Scientist: The binder, a nanobody, covers a largely acidic surface of strands and loops on an intracellular proteinase inhibitor BsuPI domain-containing protein from Bacteroidota.

Target: MLLFSSYTVTAQRGYTEFETEDNMMVMYRWQRATFFKKDSDAVLNLRVTNQNETAVNWTYIVGFYEKGILVYQSEKNQLCFKPGQTRRGGLAGLRFSLEGMKQEDTEKEGFAWDFVTFDVEEVDSCN

Starting binder: DVQLVESGGGLVQAGGSLGLSCAASGTISKINIMGWYRQAPGKQREMVATSTSNGYATYADSAKGRFTISRDNAKNTVYLQMNSLKPEDTAVYYCNYRELLPGGRRIQYWGQGTQVTVSS

A model of the two together, with the target as the first chain:
């Protein structure tokens, strides 16, 4: 069997690993809100997996920063994850954008996104 | 490398006040975020308050109106003033430092924690 490097440069085809904290693996990618419209807003898409052996409530707020200034903050969100469950997409509340911010803005020096809140609470089950 | 030293924890009666401080030393990024997290026995660690190096503060709902975060960038020190303390505020309080990078929390450091105990 051939050994493959873990190194990947093709961000357009998939998600990039952001970080795993409290056994919540977070993957992300930037996309245009409208595929055919080059100047449409940039959208941060998250794909999140609960790597805990228990169900968890995950409370989160996403922020965008320009040169250390918070320019966007999401609503406070909470999602329950079964053990091993992956959630993604807008119906799950895992897409974020700031009106007027374009994909090239996300590539500028001084731009960052991060979680303003990232809280994990073990629960018996998701109902 | 960044090292964080917390101080100011202790025992206080409900309704009382306590101030925490956290001094960061080492290679400090100009664009960073520092904050306070807490962990009660048997619970997961949770955010309490954070402040960006430009002074934007964010608070957990449980802290709003009672706690105030501030920072002194010349000393790379962040402070948490805690007023109207309740027994449910009892926890180990951890200082956190992270750089604000396009990829998120890749460069992040934690303090050793300081105990806060609020008696009823």
């Amino acid at each position: 069997m051939l050994l493959f490097s873990s190194y990947t440069v093709t961000a357009q085809r998939g998600y990039t690993e952001f970080e795993t904290e409290d056994n919540m693996m977070v993957m992300y990618r930037w996309q245009r809100a409208t595929f055919f419209k080059k100047d449409s807003d940039a959208v941060l898409n998250l794909r999140v997996t609960n790597q805990n052996e228990t169900a968890v409530n995950w409370t989160y707020i996403v922020g965008f920063y320009e040169k250390g200034i918070l320019v966007y903050q999401s609503e406070k969100n909470q999602l329950c994850f079964k053990p091993g469950q992956t959630r993604r997409g807008g119906l799950a509340g895992l897409r974020f954008s700031l009106e007027g911010m374009k994909q090239e803005d996300t590539e500028k020096e001084g731009f960052a996104w991060d979680f303003v809140t990232f809280d994990v609470e073990e629960v018996d089950s998701c109902n | 490398d960044v090292q964080l030293v917390e101080s100011g924890g202790g025992l206080v009666q409900a309704g009382g006040s306590l101030g925490l401080s956290c001094a960061a030393s080492g290679t400090i990024s100009k664009i960073n975020i520092m904050g306070w997290y807490r962990q009660a026995p048997g619970k997961q660690r949770e955010m309490v308050a954070t402040s960006t190096s430009n002074g934007y503060a964010t608070y957990a709902d449980s802290a709003k109106g009672r706690f105030t975060i501030s920072r002194d960038n010349a000393k790379n020190t962040v402070y948490l003033q805690m007023n109207s303390l309740k027994p449910e505020d009892t926890a180990v309080y951890y200082c956190n430092y992270r750089e604000l990078l396009p990829g998120g929390r890749r460069i992040q450091y934690w303090g050793q924690g300081t105990q806060v105990t609020v008696s009823s």

How are variants compared?

Colleague: Each faces the incumbent, the best design so far. Structures and changes in binding are all predictions, not measurements. Mutations are always in the binder, and numbering is sequential rather than by antibody convention.

Scientist: I31 rests against target K67, G104 grazes target F18 and W113, and R106 leans on F18. True or false: I31F, G104E and R106V together change binding very little.

Colleague: False; predicted binding deteriorates sharply. No reliable pose emerges, and no single mutation can be blamed.

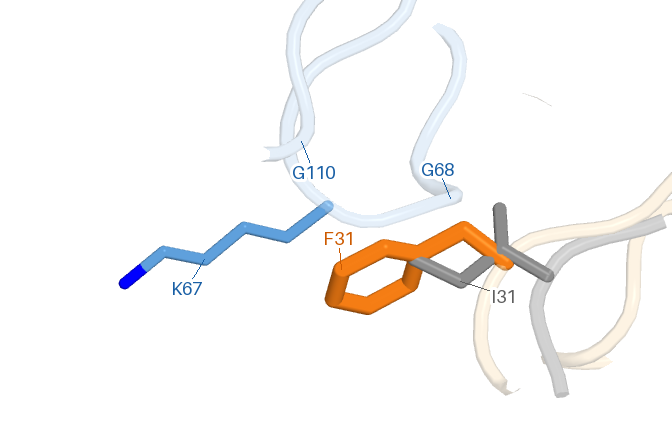
I31F near target K67, G68 and G110, with the old side chain gray, the new one orange and target residues blue. In every panel, a dashed line is a polar contact in that particular model; some don't hold up in repeat predictions, and the text doesn't count them.

Scientist: R105 only brushes target F18. Quick sanity check on R105Q: gain, loss, or wash?

Colleague: A predicted loss, with no convincing pose. Removing a positive charge may weaken attraction to this acidic surface.

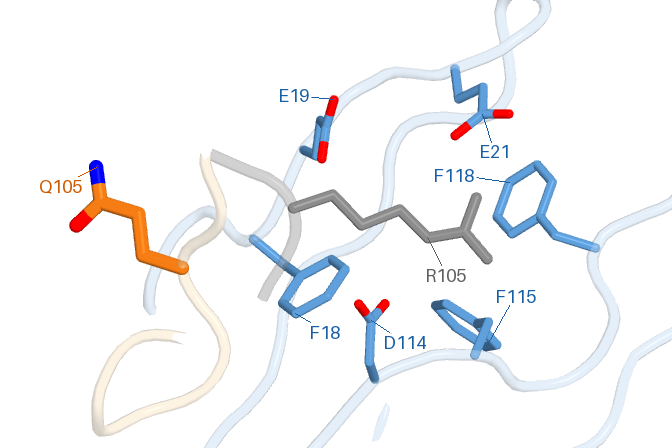
R105Q laid onto the incumbent's pose, near target F18, E19 and D114.

Scientist: S53, in CDR2, has no steady contact. Judge the S53I variant: does binding drop?

Colleague: No, it holds about steady in the prediction. Isoleucine grazes target G68, while binder N54 loses its hydrogen bond to target K67's backbone, perhaps an even trade. The starting design stays.

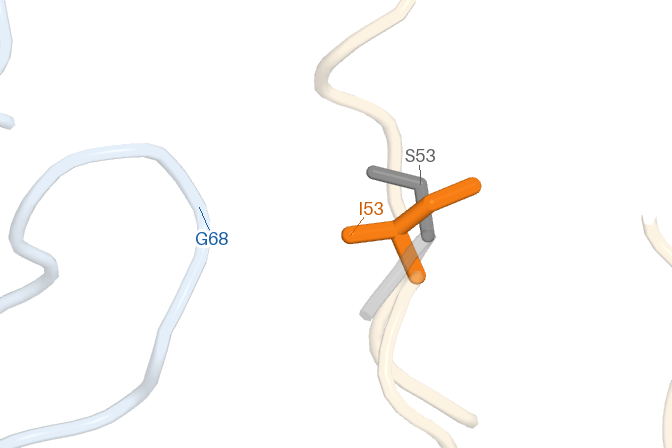
S53I beside target G68.

Scientist: T52 touches target Y65 and hydrogen-bonds to target G68's backbone; P102 grazes target F111, and G104 target F18 and W113. Would I regret ordering T52E, P102Y and G104Q together?

Colleague: Probably; modelled binding gets much worse. All three add bulk, but without a dependable pose, crowding is only a guess.

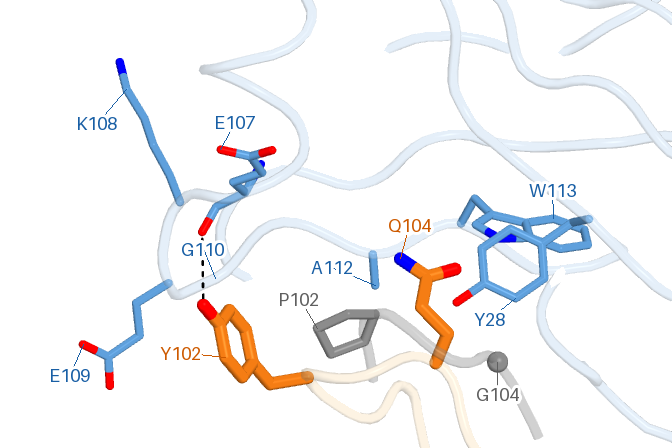
P102Y and G104Q near target Y28, E107 and W113.

Scientist: L100 sits against target Y65 and A112. Does L100G, with T52S and G104R at the contacts just described, make a weaker binder?

Colleague: Yes, far weaker by prediction, and its placement is uncertain. Losing leucine's hydrophobic contact may contribute, though it isn't isolated.

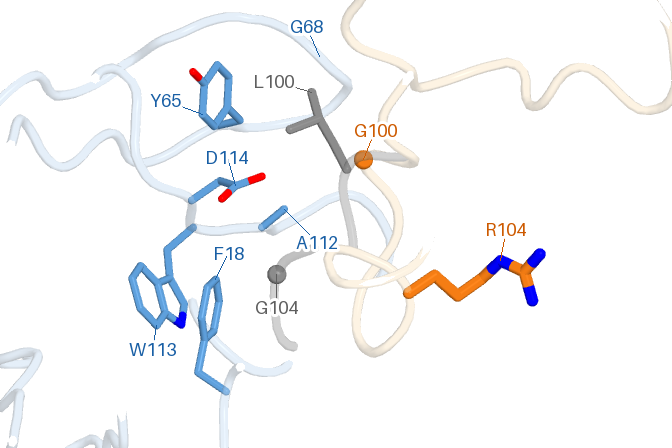
L100G and G104R laid onto the incumbent's pose, near target F18, Y65 and A112.

Scientist: P102, in CDR3, hardly reaches target F111. True or false: P102T changes binding very little.

Colleague: False; predicted binding improves greatly, making this the incumbent. Threonine meets target E107 and hydrogen-bonds to the backbone of target K108, G110 and F111. Binder G104's backbone now bonds to target Y28, and binder R105 packs and forms a salt bridge with target E17. Unlike proline, threonine can donate hydrogen bonds, and its freer backbone may let its neighbours settle.

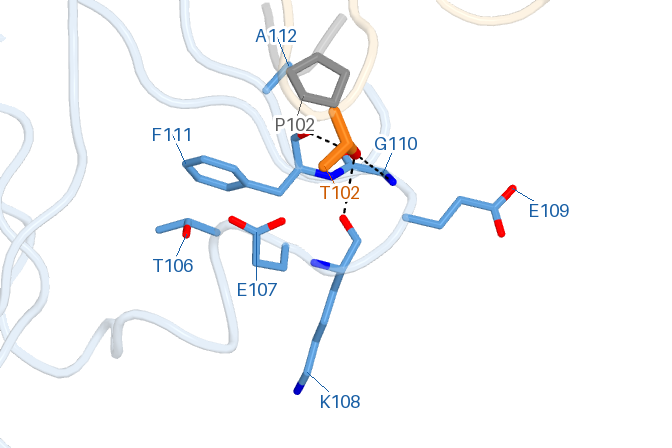
P102T beside target E107, K108, G110 and F111.

Scientist: Y56 lies against target L70. R98 salt-bridges target D114 and bonds to target F115's backbone. R106 now pairs backbones with target F18 and salt-bridges target E19, E21 and D114. Y56G, R98Y and R106K: gain, loss, or wash?

Colleague: A heavy predicted loss, without a trustworthy pose. Disturbing an aromatic contact and two well-connected arginines probably removes too much support.

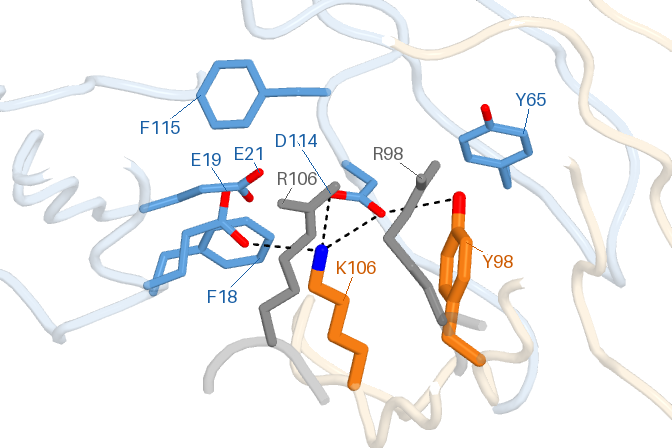
R106K and R98Y near target E19, E21 and D114.

Scientist: T58 contacts target V116, T102 holds the target backbone around G110, and R105 pairs with target E17. Judge T58N, T102I and R105K: does binding drop?

Colleague: Yes, computed binding drops steeply. N58 only skims target Q73 and V116, while K105 keeps the salt bridge. I102 touches target E107 and K108 but loses the hydrogen bonds, and binder R98 loses its bond to target F115. The missing hydroxyl at 102 is a plausible, unproven cause.

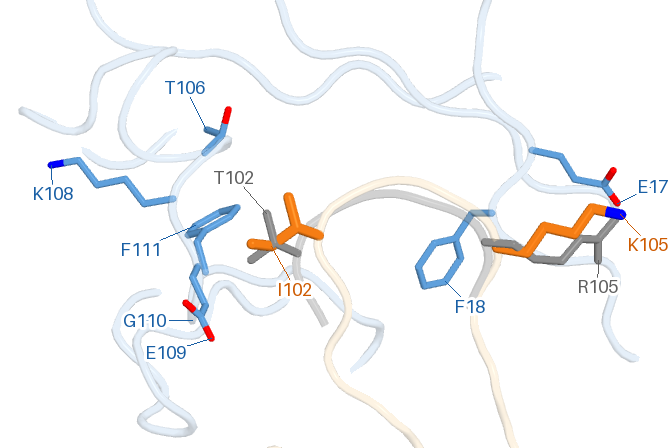
T102I and R105K near target E17, K108 and G110.

Scientist: G104 bonds through its backbone to target Y28. Is G104I something I'd regret ordering?

Colleague: Probably; predicted binding gets worse. Isoleucine keeps that bond and reaches target T16, but binder R105 stops packing against target E17. A branched side chain may distort a loop shape that glycine allows.

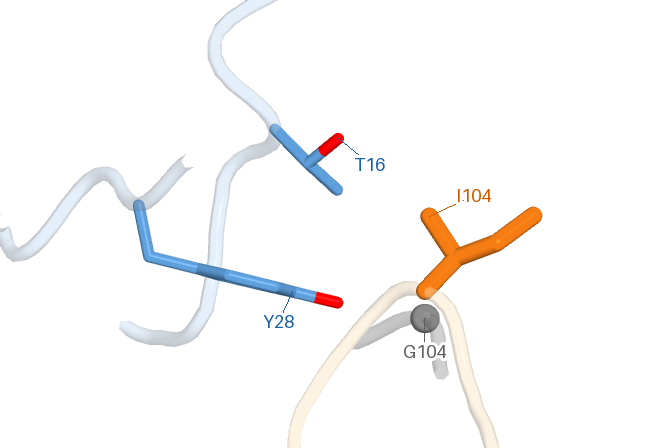
G104I beside target T16 and Y28.

Scientist: I33 contacts target Y65, S53 has no steady partner, and N54 bonds to target K67's backbone. Do I33V, S53I and N54D make a weaker binder?

Colleague: No, a stronger one by prediction, and it becomes the incumbent. I53 settles against target G68, while V33 only grazes target Y65, and D54 target G68 and I69. Binder L100 loses target A112, but a like-charge encounter between binder E46 and target D119 also disappears. That relief and the new packing may help, though S53I alone is about neutral in the starting design, and credit cannot be assigned.

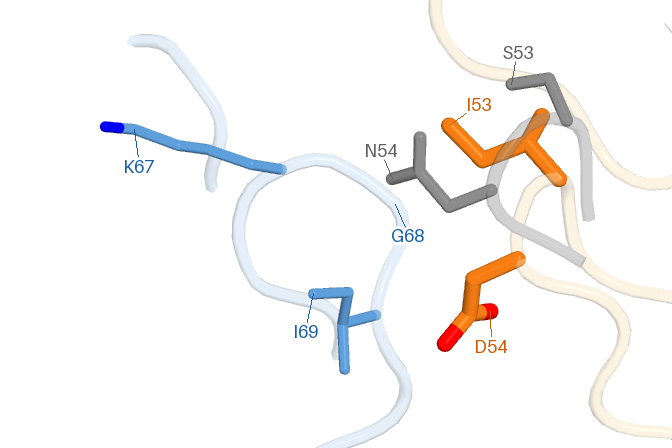
N54D and S53I near target K67, G68 and I69.

Scientist: T52 now just brushes target Y65 and G68, D54 skims target G68 and I69, and L100 leans on Y65. True or false: T52Q, D54L and L100I change binding very little.

Colleague: False; modelled binding deteriorates badly. No reliable pose remains, so contacts cannot explain why.

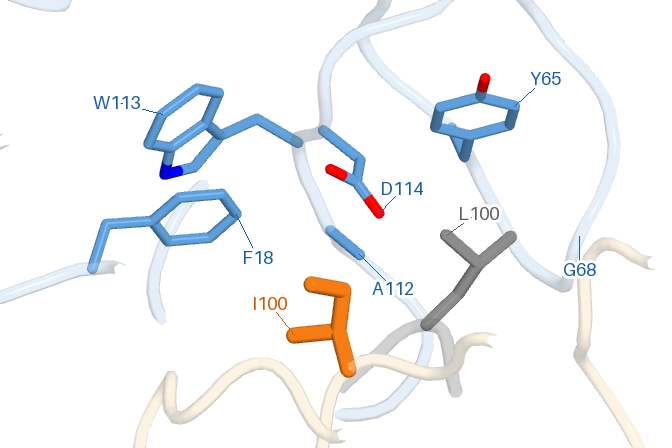
L100I laid onto the incumbent's pose, near target Y65 and A112.

Scientist: R106 holds target F18, E19, E21 and D114. Quick check on R106K alone: gain, loss, or wash?

Colleague: A predicted loss. Lysine keeps salt bridges to target E19 and D114 but loses E21 and the backbone bond to F18. Binder I53 and R105 lose packing, and the bond to target Y28 shifts from binder G104 to G103. Arginine's broad guanidinium group probably links acids that lysine's single amine cannot span.

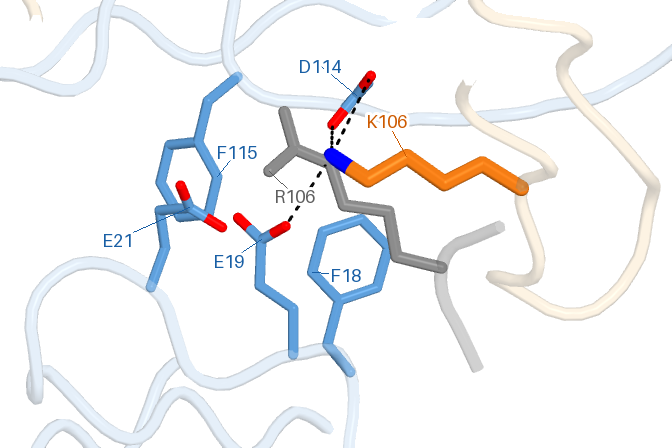
R106K among target F18, E19, E21 and D114.

Scientist: I31 contacts target K67, R98 target D114 and F115, and L100 target Y65. Judge I31V, R98S and L100V: does binding drop?

Colleague: Yes, it is predicted to plunge, leaving no credible pose. All three side chains shrink, and serine cannot form a salt bridge, so lost packing and charge may both matter.

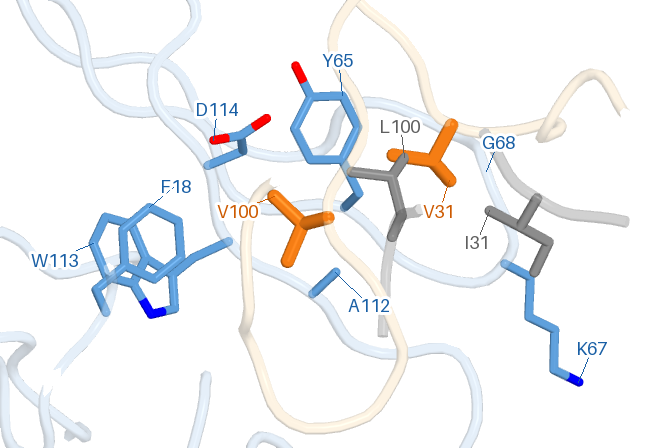
L100V and I31V near target Y65, K67 and A112.

Scientist: I53 rests on target G68, Y56 on target L70, and T102 bonds to the target backbone around G110. Would I regret ordering I53Y, Y56T and T102Y?

Colleague: Probably; expected binding gets worse. Y53 and T56 have no steady contacts, and Y102 lies against target E109 without threonine's hydrogen bonds. Tyrosine's hydroxyl probably sits too far out to substitute, though the CDR2 losses could also be responsible.

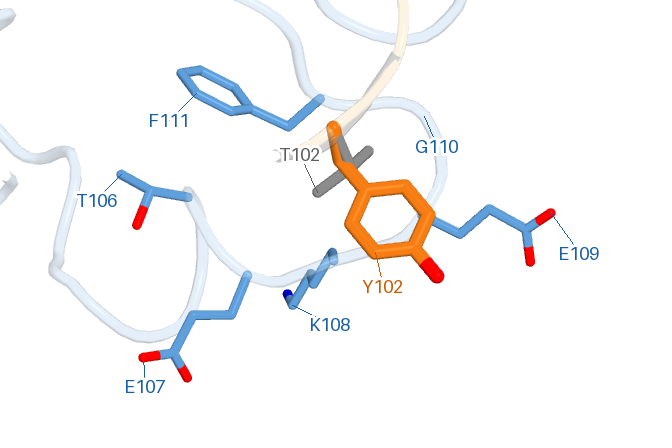
T102Y near target E107, E109 and G110.

Scientist: V33 grazes target Y65, Y56 contacts target L70, and R106 bridges target E19, E21 and D114. Do V33A, Y56V and R106E make a weaker binder?

Colleague: Yes, much weaker in the prediction, with no settled pose. Glutamate would face the acids that arginine pairs with, so repulsion is a likely contributor.

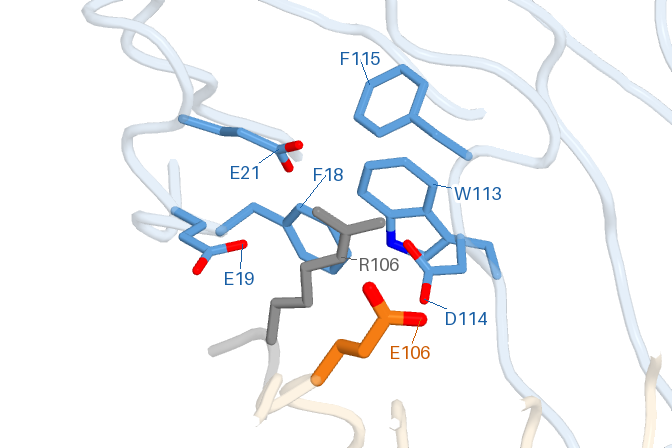
R106E laid onto the incumbent's pose, near target E19, E21 and D114.

Scientist: D54 skims target G68 and I69, G104 bonds to target Y28, and Q108 hydrogen-bonds to target E19 and E21. True or false: D54E, G104Y and Q108H change binding very little.

Colleague: False; computed binding deteriorates severely, and the pose is unreliable. Bulk at 104 may hurt, as with G104I, and histidine may not reproduce glutamine's bonds.

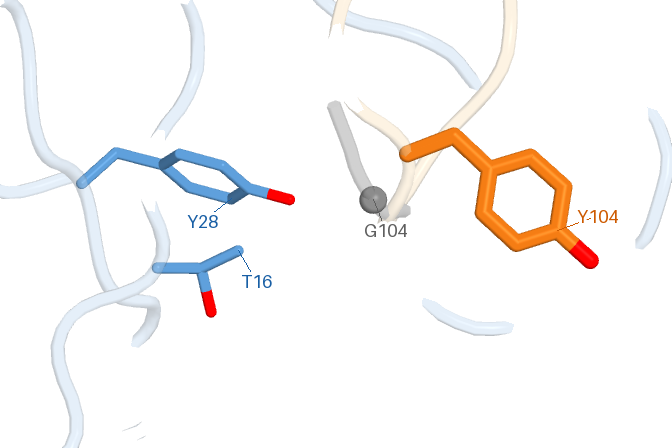
G104Y beside target T16 and Y28.

Scientist: I31 touches target K67, T50 hardly reaches target V116, and R106 holds target F18 and the nearby acids. I31Q, T50M and R106Y: gain, loss, or wash?

Colleague: A large predicted loss, with no dependable placement. Tyrosine cannot replace arginine's salt bridges, which may explain part of it.

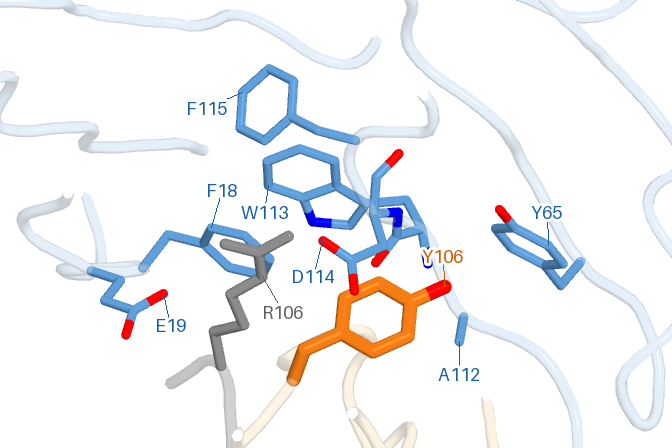
R106Y laid onto the incumbent's pose, near target F18, E19 and D114.

Scientist: Which design is best overall?

Colleague: The one carrying I33V, S53I, N54D and P102T. It is predicted to bind far better than the start, with moderate confidence in its interface.

Final binder: DVQLVESGGGLVQAGGSLGLSCAASGTISKINVMGWYRQAPGKQREMVATSTIDGYATYADSAKGRFTISRDNAKNTVYLQMNSLKPEDTAVYYCNYRELLTGGRRIQYWGQGTQVTVSS

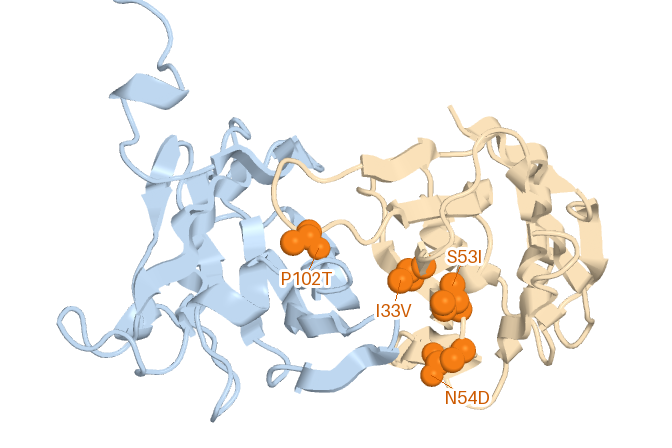
The final complex, with the target pale blue, the binder pale orange and the mutated side chains as orange spheres.

Scientist: So what does this target want from a binder?

Colleague: The predictions favor a CDR3 that complements its acids and exposed backbone. That means arginine at 98 for target D114, a positive charge at 105 for target E17, and arginine at 106 for target E19, E21 and D114, supported by binder Q108. Threonine suits 102, where it bonds to the target backbone, and glycine suits 104. Around these, binder I31, I53, Y56, T58 and L100 supply packing, although their separate contributions are unresolved.

They disfavor proline at 102, bulk at 104, glutamine at 105, and even lysine at 106. Larger residues at 102, and replacements at 56, 98 or 100, also fare poorly, but that evidence comes only from combined mutations.